# Minibinder substitutions against a DUF4304 domain-containing protein

The target was a DUF4304 domain-containing protein from Prevotellaceae.

Target sequence: MDRKKIAVRVIKEELSGFGFSQNGKEWFLGSDEVVFVLALQKSSFDDCLYFNVGIYIYSLSMITRTPKERECHIRTRLEDLFVHQIGRTPPNLYYTDTDEDFEKSLRILLKQFLCPLLSPLTNISGLKELYRNNVFSKSLISREAREIISNLS

Starting minibinder: HVHVVKKLKLDDGDYAIVGFYYPITDDQANLLAYNLDYLIEIVRKNPKIRIEIFEGEFYGKDIVAIIVKSDEGKVKVKVKEIKN

Modelled complex:
Amino acid sequence: MDRKKIAVRVIKEELSGFGFSQNGKEWFLGSDEVVFVLALQKSSFDDCLYFNVGIYIYSLSMITRTPKERECHIRTRLEDLFVHQIGRTPPNLYYTDTDEDFEKSLRILLKQFLCPLLSPLTNISGLKELYRNNVFSKSLISREAREIISNLS
Amino acid sequence: HVHVVKKLKLDDGDYAIVGFYYPITDDQANLLAYNLDYLIEIVRKNPKIRIEIFEGEFYGKDIVAIIVKSDEGKVKVKVKEIKN
Repeated sequence: MDRKKIAVRVIKEELSGFGFSQNGKEWFLGSDEVVFVLALQKSSFDDCLYFNVGIYIYSLSMITRTPKERECHIRTRLEDLFVHQIGRTPPNLYYTDTDEDFEKSLRILLKQFLCPLLSPLTNISGLKELYRNNVFSKSLISREAREIISNLS
Repeated sequence: HVHVVKKLKLDDGDYAIVGFYYPITDDQANLLAYNLDYLIEIVRKNPKIRIEIFEGEFYGKDIVAIIVKSDEGKVKVKVKEIKN
């Protein structure tokens, strides 16, 4: 019934094997260099459920705790990370008629699209490769983060 | 230049006003304003310090977003594309 409850359960089930930690509706996977943040947001204006992604680069800031998604240097919607994958079309979560179709689509999106990107999403070298391959073409990227991830060396 | 200004409702009836020197979709305007929301909160909580500048990239374009407190207590966000 509640798509937020379904999403929380599915995220826990599909991401448990990758070492994510969780705080409320936020999931974190990190290294010494970078933390990847997945956050659920229920819209204040309609029934939409948004899957927000943040990438925090520790060399740009001196915080000692896990960052919130809104504090991240690269910010985007989850589905926008996959717009440049050739030969595969990610499922659209917004055009699912039933909760069963929503759950199935979310599992495919997490397992087949997000999980293969987790290794490069959690270190600077990987972020540079993803940037070069236009993975962040629909992302909001701070100037300081772009200077780091657009540098070929 | 042509400025496109959009009003974006935030929580509790507050608005962010987003403007560009080029056409954008309402979805792009909403996403940008949402991604800048922490800067909006800083401006709202510090009435004596009123201008925050975000420099970065959005949809492959260099942007500068200037967040100012409105004269009527509403927050204004102006975004200018630097490269095109």

All structures and binding effects described here were predicted computationally, and none was measured at the bench.

## Helix 1 and the approach to the target

The first candidate carried L31F and E41K in binder helix 1, where neither original residue had a stable contact with the target. Computed binding went up, and this candidate became the parent, the design on which subsequent substitutions were made. Neither new side chain engaged the target consistently, so the contacts did not explain the gain.

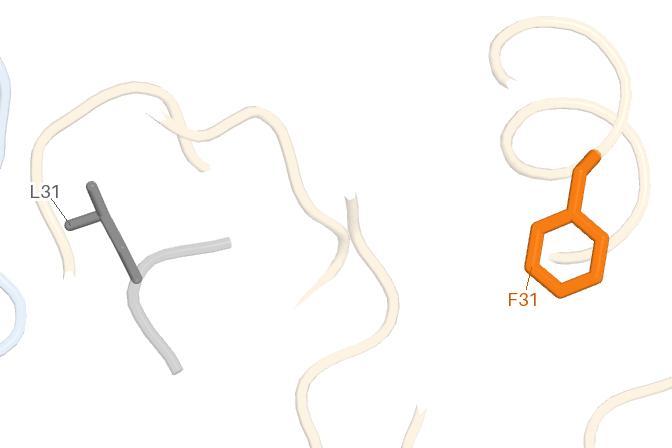
L31F, with the old binder superimposed on the new pose, the old side chain gray and the new one orange; target residues, blue in these close-ups, are too distant to appear. Only one of the repeated predictions is pictured each time, with dashes for its possible hydrogen bonds; the text follows the consensus of the predictions, so the two can differ.

Candidate 2 combined H1M, N35Y and F54Y. The binder's terminal His1 and helical Asn35 had no lasting target contacts, while Phe54, in strand 3, rested against the target's Leu140, Ile141 and Ser142. Computed binding went down sharply. No reliable pose emerged, leaving the responsible substitution unidentified.

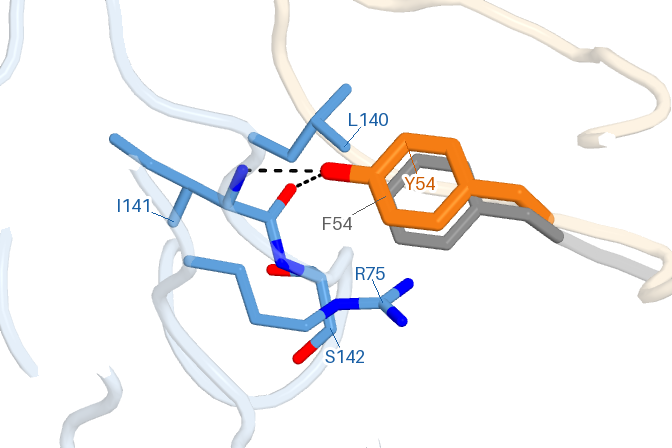
F54Y with target residues Arg75, Leu140, Ile141 and Ser142.

Candidate 3 paired N35Y with G19E in strand 2 and S70N in strand 4, all at binder positions without persistent target contacts. Computed binding went up substantially, making this the new parent. The binder adopted a different pose, in which Tyr35 lay against the target's Arg75, Thr76 and Leu140, hydrogen-bonded to the Arg77 backbone, and used its own backbone to bond to Arg75. The large ring plausibly helped seat the helix, although the other two substitutions could have contributed without touching the target.

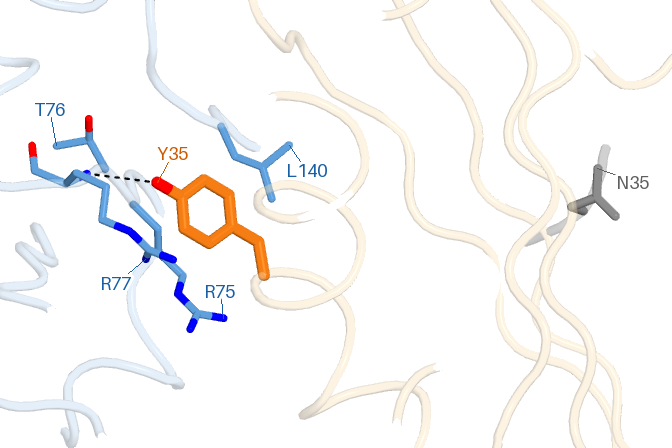
N35Y with target residues Arg75, Thr76, Arg77 and Leu140, the old binder superimposed on the new pose.

Candidate 4 introduced F31Y and Y59D. The parent's Phe31 now leaned on the target's Tyr50 and Arg77, and Tyr59, in the loop after strand 3, lay along target Lys138. Computed binding went down steeply. In an altered pose, Tyr31 lost its hold, while Asp59 formed a salt bridge with target Lys138 and a backbone hydrogen bond with Ser137. These polar contacts apparently could not replace the aromatic packing.

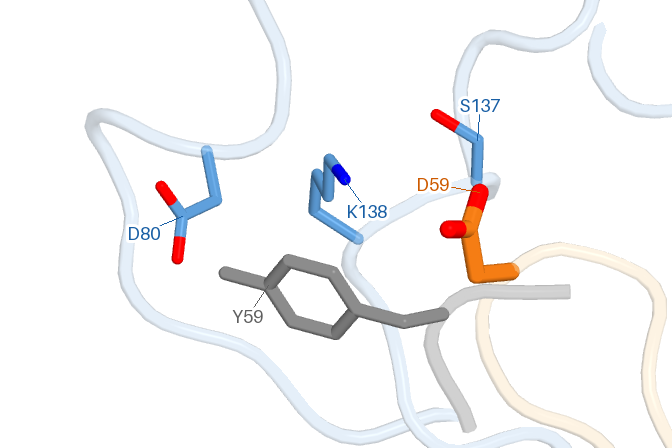
Y59D with target residues Asp80, Ser137 and Lys138.

## Strand 3 beside the target's Leu140 and Ser142

In candidate 5, F31L restored the original leucine and F54Y added a hydroxyl. The parent's Phe31 touched target Tyr50 and Arg77, and its Phe54 touched Leu140 and Ser142. Computed binding went up, and both substitutions passed into the new parent.

Leu31 retained only the Arg77 contact, whereas Tyr54 kept both partners and added a hydrogen bond to the target's Ser142 backbone. Binder Lys41 also no longer lay close to the like-charged target Arg70. The new bond and reduced repulsion may have outweighed the loss of packing, which extended to binder Tyr35 on target Thr76 and binder Tyr38 on target Glu71. Since N35Y and F54Y had also appeared together in candidate 2, their effects evidently depended on the surrounding sequence.

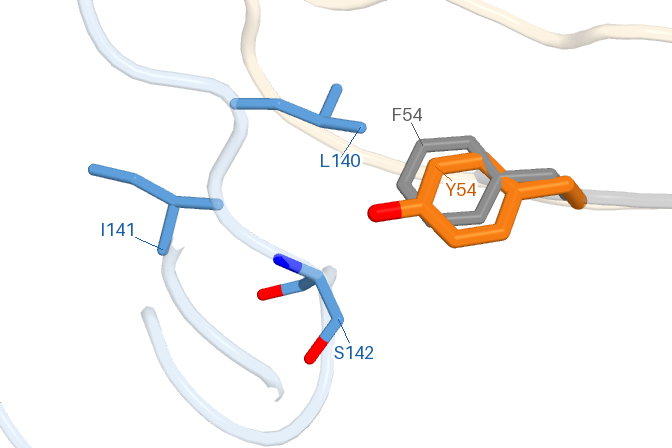
F54Y with target residues Leu140, Ile141 and Ser142.

Candidate 6 combined Y54F with G56K, removing the hydroxyl from the ring beside target Ser142 and enlarging a strand 3 glycine that only grazed Ile141, Ser142 and Arg143. The result was that computed binding went far down. The pose shifted, Phe54 disengaged, and Lys56 settled against target Leu140 and Ser142. The lysine may have displaced a ring that had lost its polar anchor.

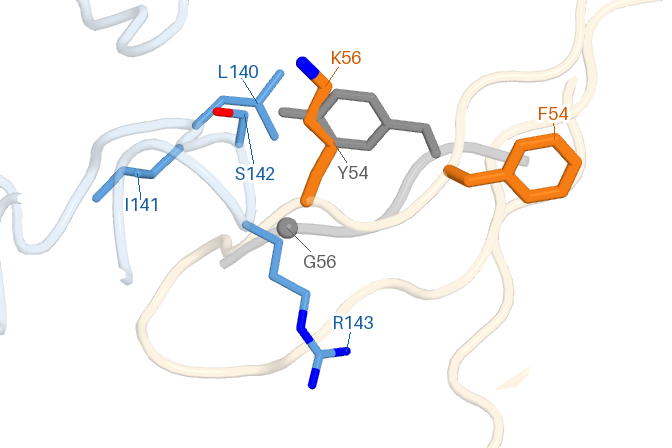
G56K and Y54F with target residues Leu140, Ile141, Ser142 and Arg143.

Candidate 7 carried H1M at the binder's noncontacting terminus and G56F at the same lightly touching glycine. Computed binding stayed about level, and the parent was retained. Met1 remained clear of the target, while Phe56 covered target Leu140, Ile141 and Ser142, and binder Glu57 gained packing against target Tyr131. However, binder Leu32 and Tyr54 both lost contact with Leu140, and Tyr54 lost its hydrogen bond. The added ring seemed to trade one set of contacts for another.

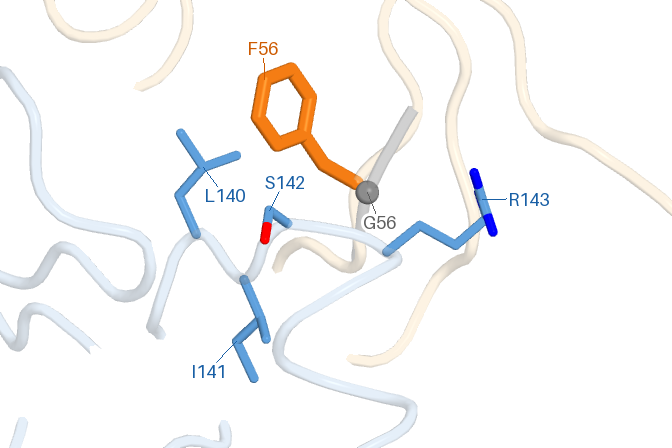
G56F with target residues Leu140, Ile141, Ser142 and Arg143.

## The helical face and the loop at position 59

Candidate 8 made the substitutions K9R and Y35N. Binder Lys9, in strand 1, had no regular partner, while Tyr35 lay against target Arg75 and Leu140 and bonded to Arg75 through its backbone. Here computed binding went down. Arg9 merely brushed target Ser44, and Asn35 preserved the tyrosine's contacts while adding a hydrogen bond to Arg75. With further polar contacts appearing along the helix, the decline had no obvious explanation, although an amide buries less surface than a ring.

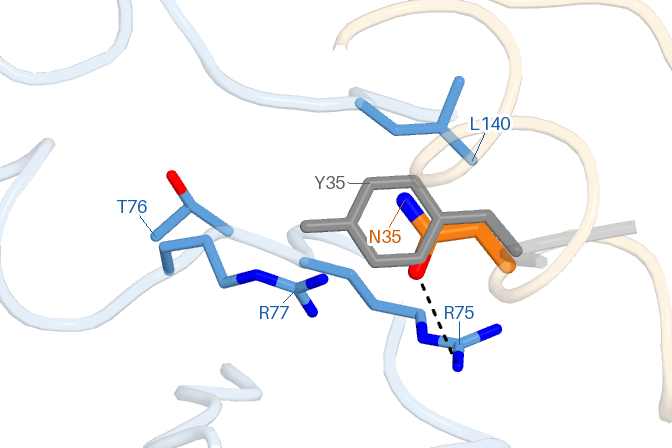
Y35N with target residues Arg75, Thr76, Arg77 and Leu140.

Y35Q and Y59K, in candidate 9, replaced the binder tyrosines lying against target Arg75 and Leu140 and against Lys138, respectively. Computed binding went down heavily. Neither replacement maintained a target contact. Flexible polar chains were probably poor substitutes for the flat rings, and Lys59 may also have been repelled by target Lys138.

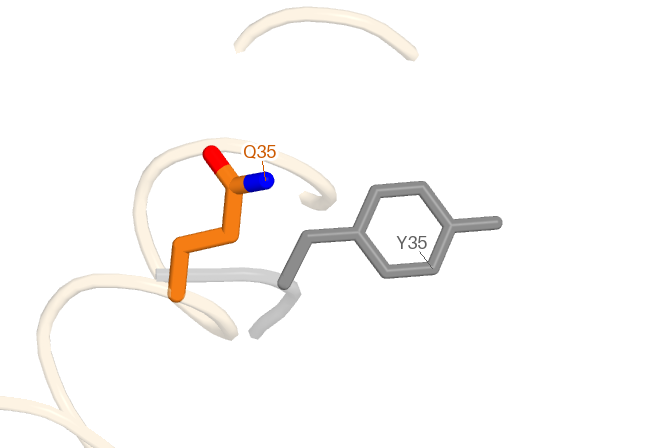
Y35Q, with the old binder superimposed on the new pose and no target residue near enough to be drawn.

Candidate 10 brought together L31W, Y34H and Y59M. In the parent, Leu31 touched target Arg77, helical Tyr34 lay against target Gln41 and hydrogen-bonded to it and Asn52, and Tyr59 touched target Lys138. Computed binding went down by a wide margin. All three replacements kept their packing partners, but His34 made neither hydrogen bond. Its shorter reach offered a likely explanation, though the other substitutions could not be excluded.

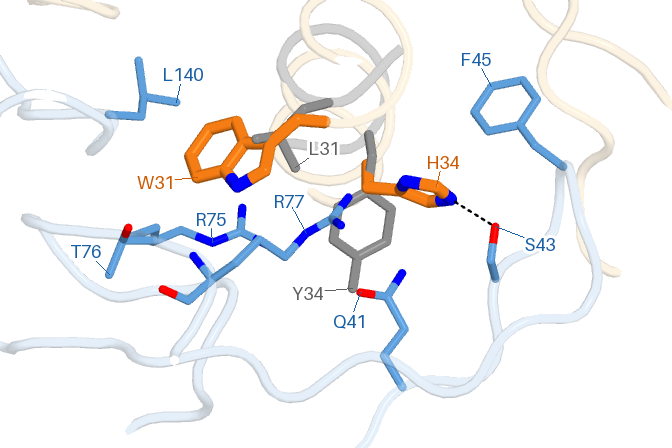
Y34H and L31W with target residues Gln41, Ser43, Phe45, Arg75, Thr76, Arg77 and Leu140.

## The paired strand and its neighboring contacts

Candidate 11 comprised Y35F, E57S and D62A. Binder Tyr35 sat against target Arg75 and Leu140. Glu57, in strand 3, paired its backbone with target Ile141, packed against that residue and hydrogen-bonded to Tyr131. Both Glu57 and strand 4's Asp62 formed salt bridges with target Arg146. Computed binding went down drastically, and no dependable pose was found. Removing both of the arginine's acidic partners was a plausible cause, but was not separated from the loss of the Tyr35 hydroxyl.

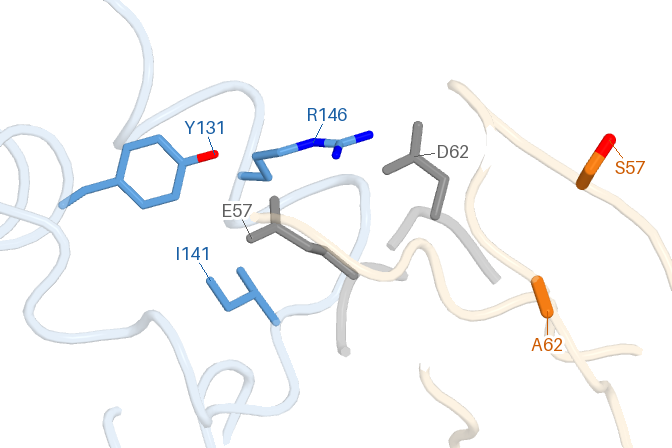
E57S and D62A with target residues Tyr131, Ile141 and Arg146, the variant superimposed on the earlier design's pose.

In candidate 12, L31A shortened the binder side chain against target Arg77, and G56Q enlarged the glycine skirting target Ile141 through Arg143. Computed binding went a long way down. Ala31 scarcely reached Arg77, and Gln56 met target Leu140. Despite some new packing elsewhere, binder Tyr54 lost its Leu140 contact and Ser142 bond, and binder Tyr34 lost its bond to target Asn52. As with lysine and phenylalanine, a side chain at 56 appeared to compete with residue 54, here without a ring to compensate.

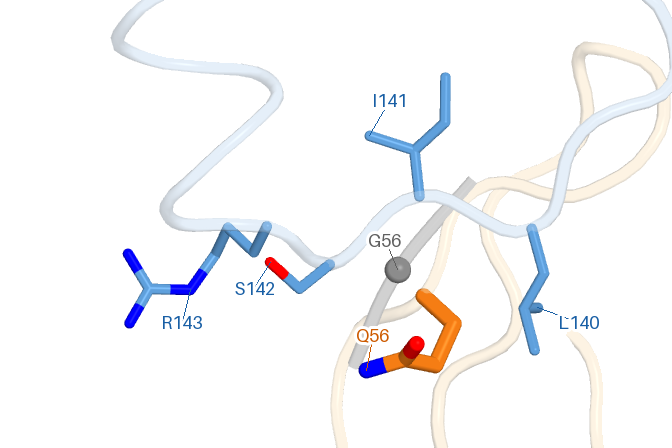
G56Q with target residues Leu140, Ile141, Ser142 and Arg143.

Candidate 13 placed methionine at two binder sites through K9M and Y54M. Lys9 had no consistent contact, whereas Tyr54 packed against target Leu140 and Ser142 and bonded to the latter's backbone. Computed binding went down markedly, with no trustworthy pose. Position 54 was the likelier cause, since methionine supplies neither a ring nor a hydroxyl.

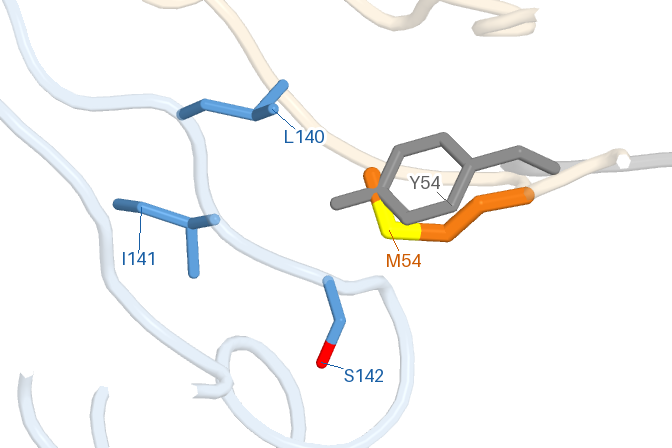
Y54M with target residues Leu140, Ile141 and Ser142.

Y54H and E57D, in candidate 14, shortened the binder's tyrosine beside target Leu140 and Ser142 and its glutamate reaching target Tyr131 and Arg146. Again computed binding went down sharply, and the binder could not be placed with confidence. A ring and a negative charge both remained, suggesting that reach mattered at one or both sites.

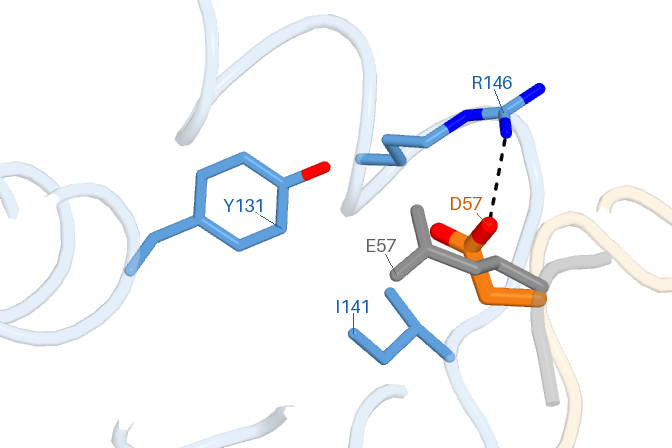
E57D with target residues Tyr131, Ile141 and Arg146.

Candidate 15 carried Y38D in helix 1 and Y59Q in the loop, where the binder's tyrosines rested on target Arg70 and Lys138, respectively. Computed binding went down. Both replacements kept those contacts, Asp38 added a salt bridge to Arg70, and Gln59 hydrogen-bonded to the target backbone at Lys138 and Ser139. Such exposed polar interactions compete with water and may have been worth less than the rings they replaced.

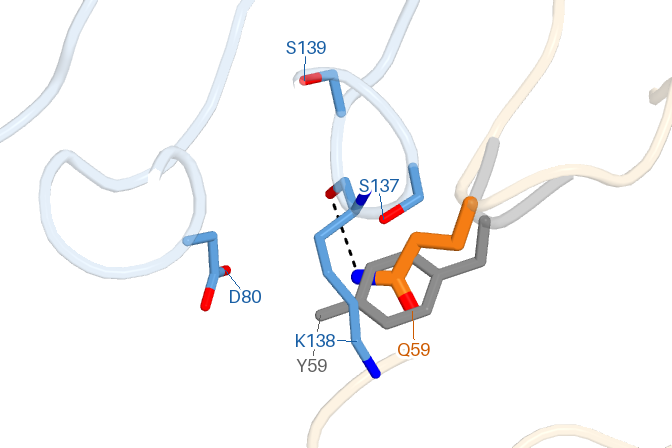
Y59Q with target residues Asp80, Ser137, Lys138 and Ser139.

Candidate 16 altered strand 3 with E55I and F58Y. Binder Glu55 engaged target Arg143 through backbone pairing, packing and a salt bridge, while Phe58 lay against target Leu140. Computed binding went down steeply, leaving no credible pose. Isoleucine could not form the salt bridge, and the added hydroxyl may have been unsuited to the nonpolar leucine contact.

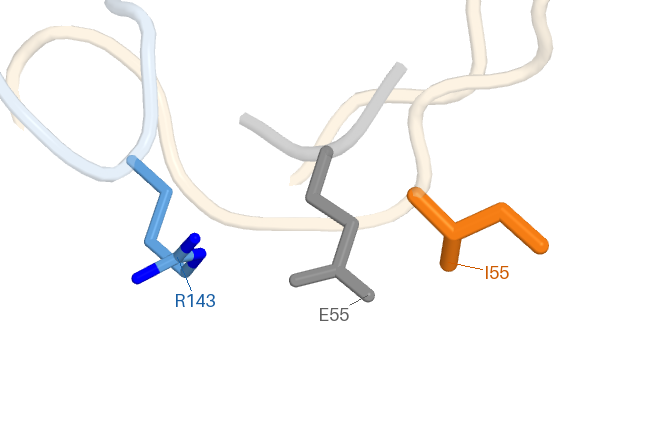
E55I with target residue Arg143, the variant superimposed on the earlier design's pose.

Candidate 17 combined F58Y, at the binder's ring against target Leu140, with L31M, at its leucine against target Arg77. Computed binding went far down, and the pose was again unresolved. The recurrence cast suspicion on Tyr58, whose hydroxyl might have been crowded or buried without a partner, although it was never tested alone.

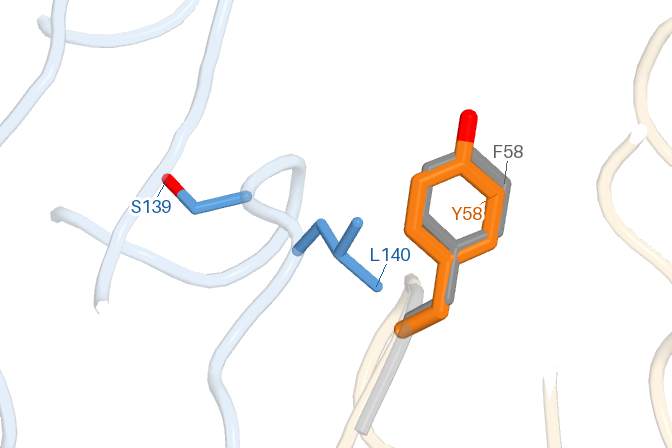
F58Y with target residues Ser139 and Leu140.

## The interface as a whole

Candidate 5 was the best design overall. It differed from the start by G19E, N35Y, E41K, F54Y and S70N, and had much stronger computed binding and a confidently predicted interface.

Final minibinder: HVHVVKKLKLDDGDYAIVEFYYPITDDQANLLAYYLDYLIKIVRKNPKIRIEIYEGEFYGKDIVAIIVKNDEGKVKVKVKEIKN

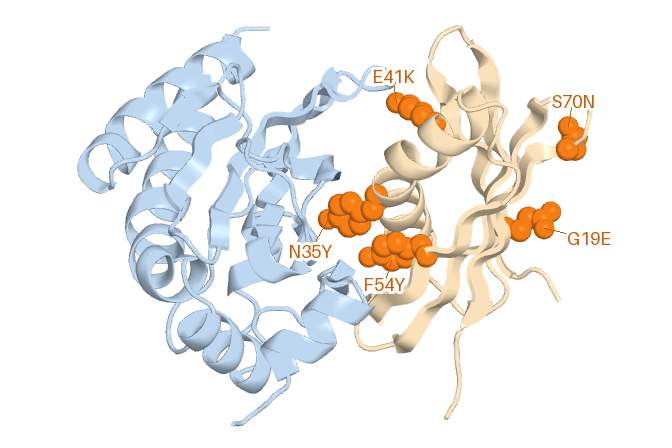
The final complex, with the target pale blue, the binder pale orange and side chains differing from the start shown as orange spheres.

The predictions favored a binder that paired strand 3 with the target backbone at Ile141 and Arg143 and supported that pairing with acidic side chains: Glu55 for target Arg143, and Glu57 and Asp62 for target Arg146. Around target Leu140, they favored nonpolar packing from binder Leu32, Tyr35, Tyr54 and Phe58, with Tyr54 also bonding to the target's Ser142 backbone. Glycine sufficed at binder position 56. Along the helix, the preferred arrangement placed Leu31 against target Arg77, Tyr34 within bonding reach of target Gln41 and Asn52, and Tyr38 against target Arg70, while the loop's Tyr59 covered target Lys138.

The predictions disfavored candidates that removed or shortened the acidic side chains, placed lysine or glutamine at 56, added a hydroxyl at 58, or exchanged the interface tyrosines for smaller or more flexible residues, even when new polar contacts formed. Because every candidate carried several substitutions, each of these preferences remained an inference from combined changes.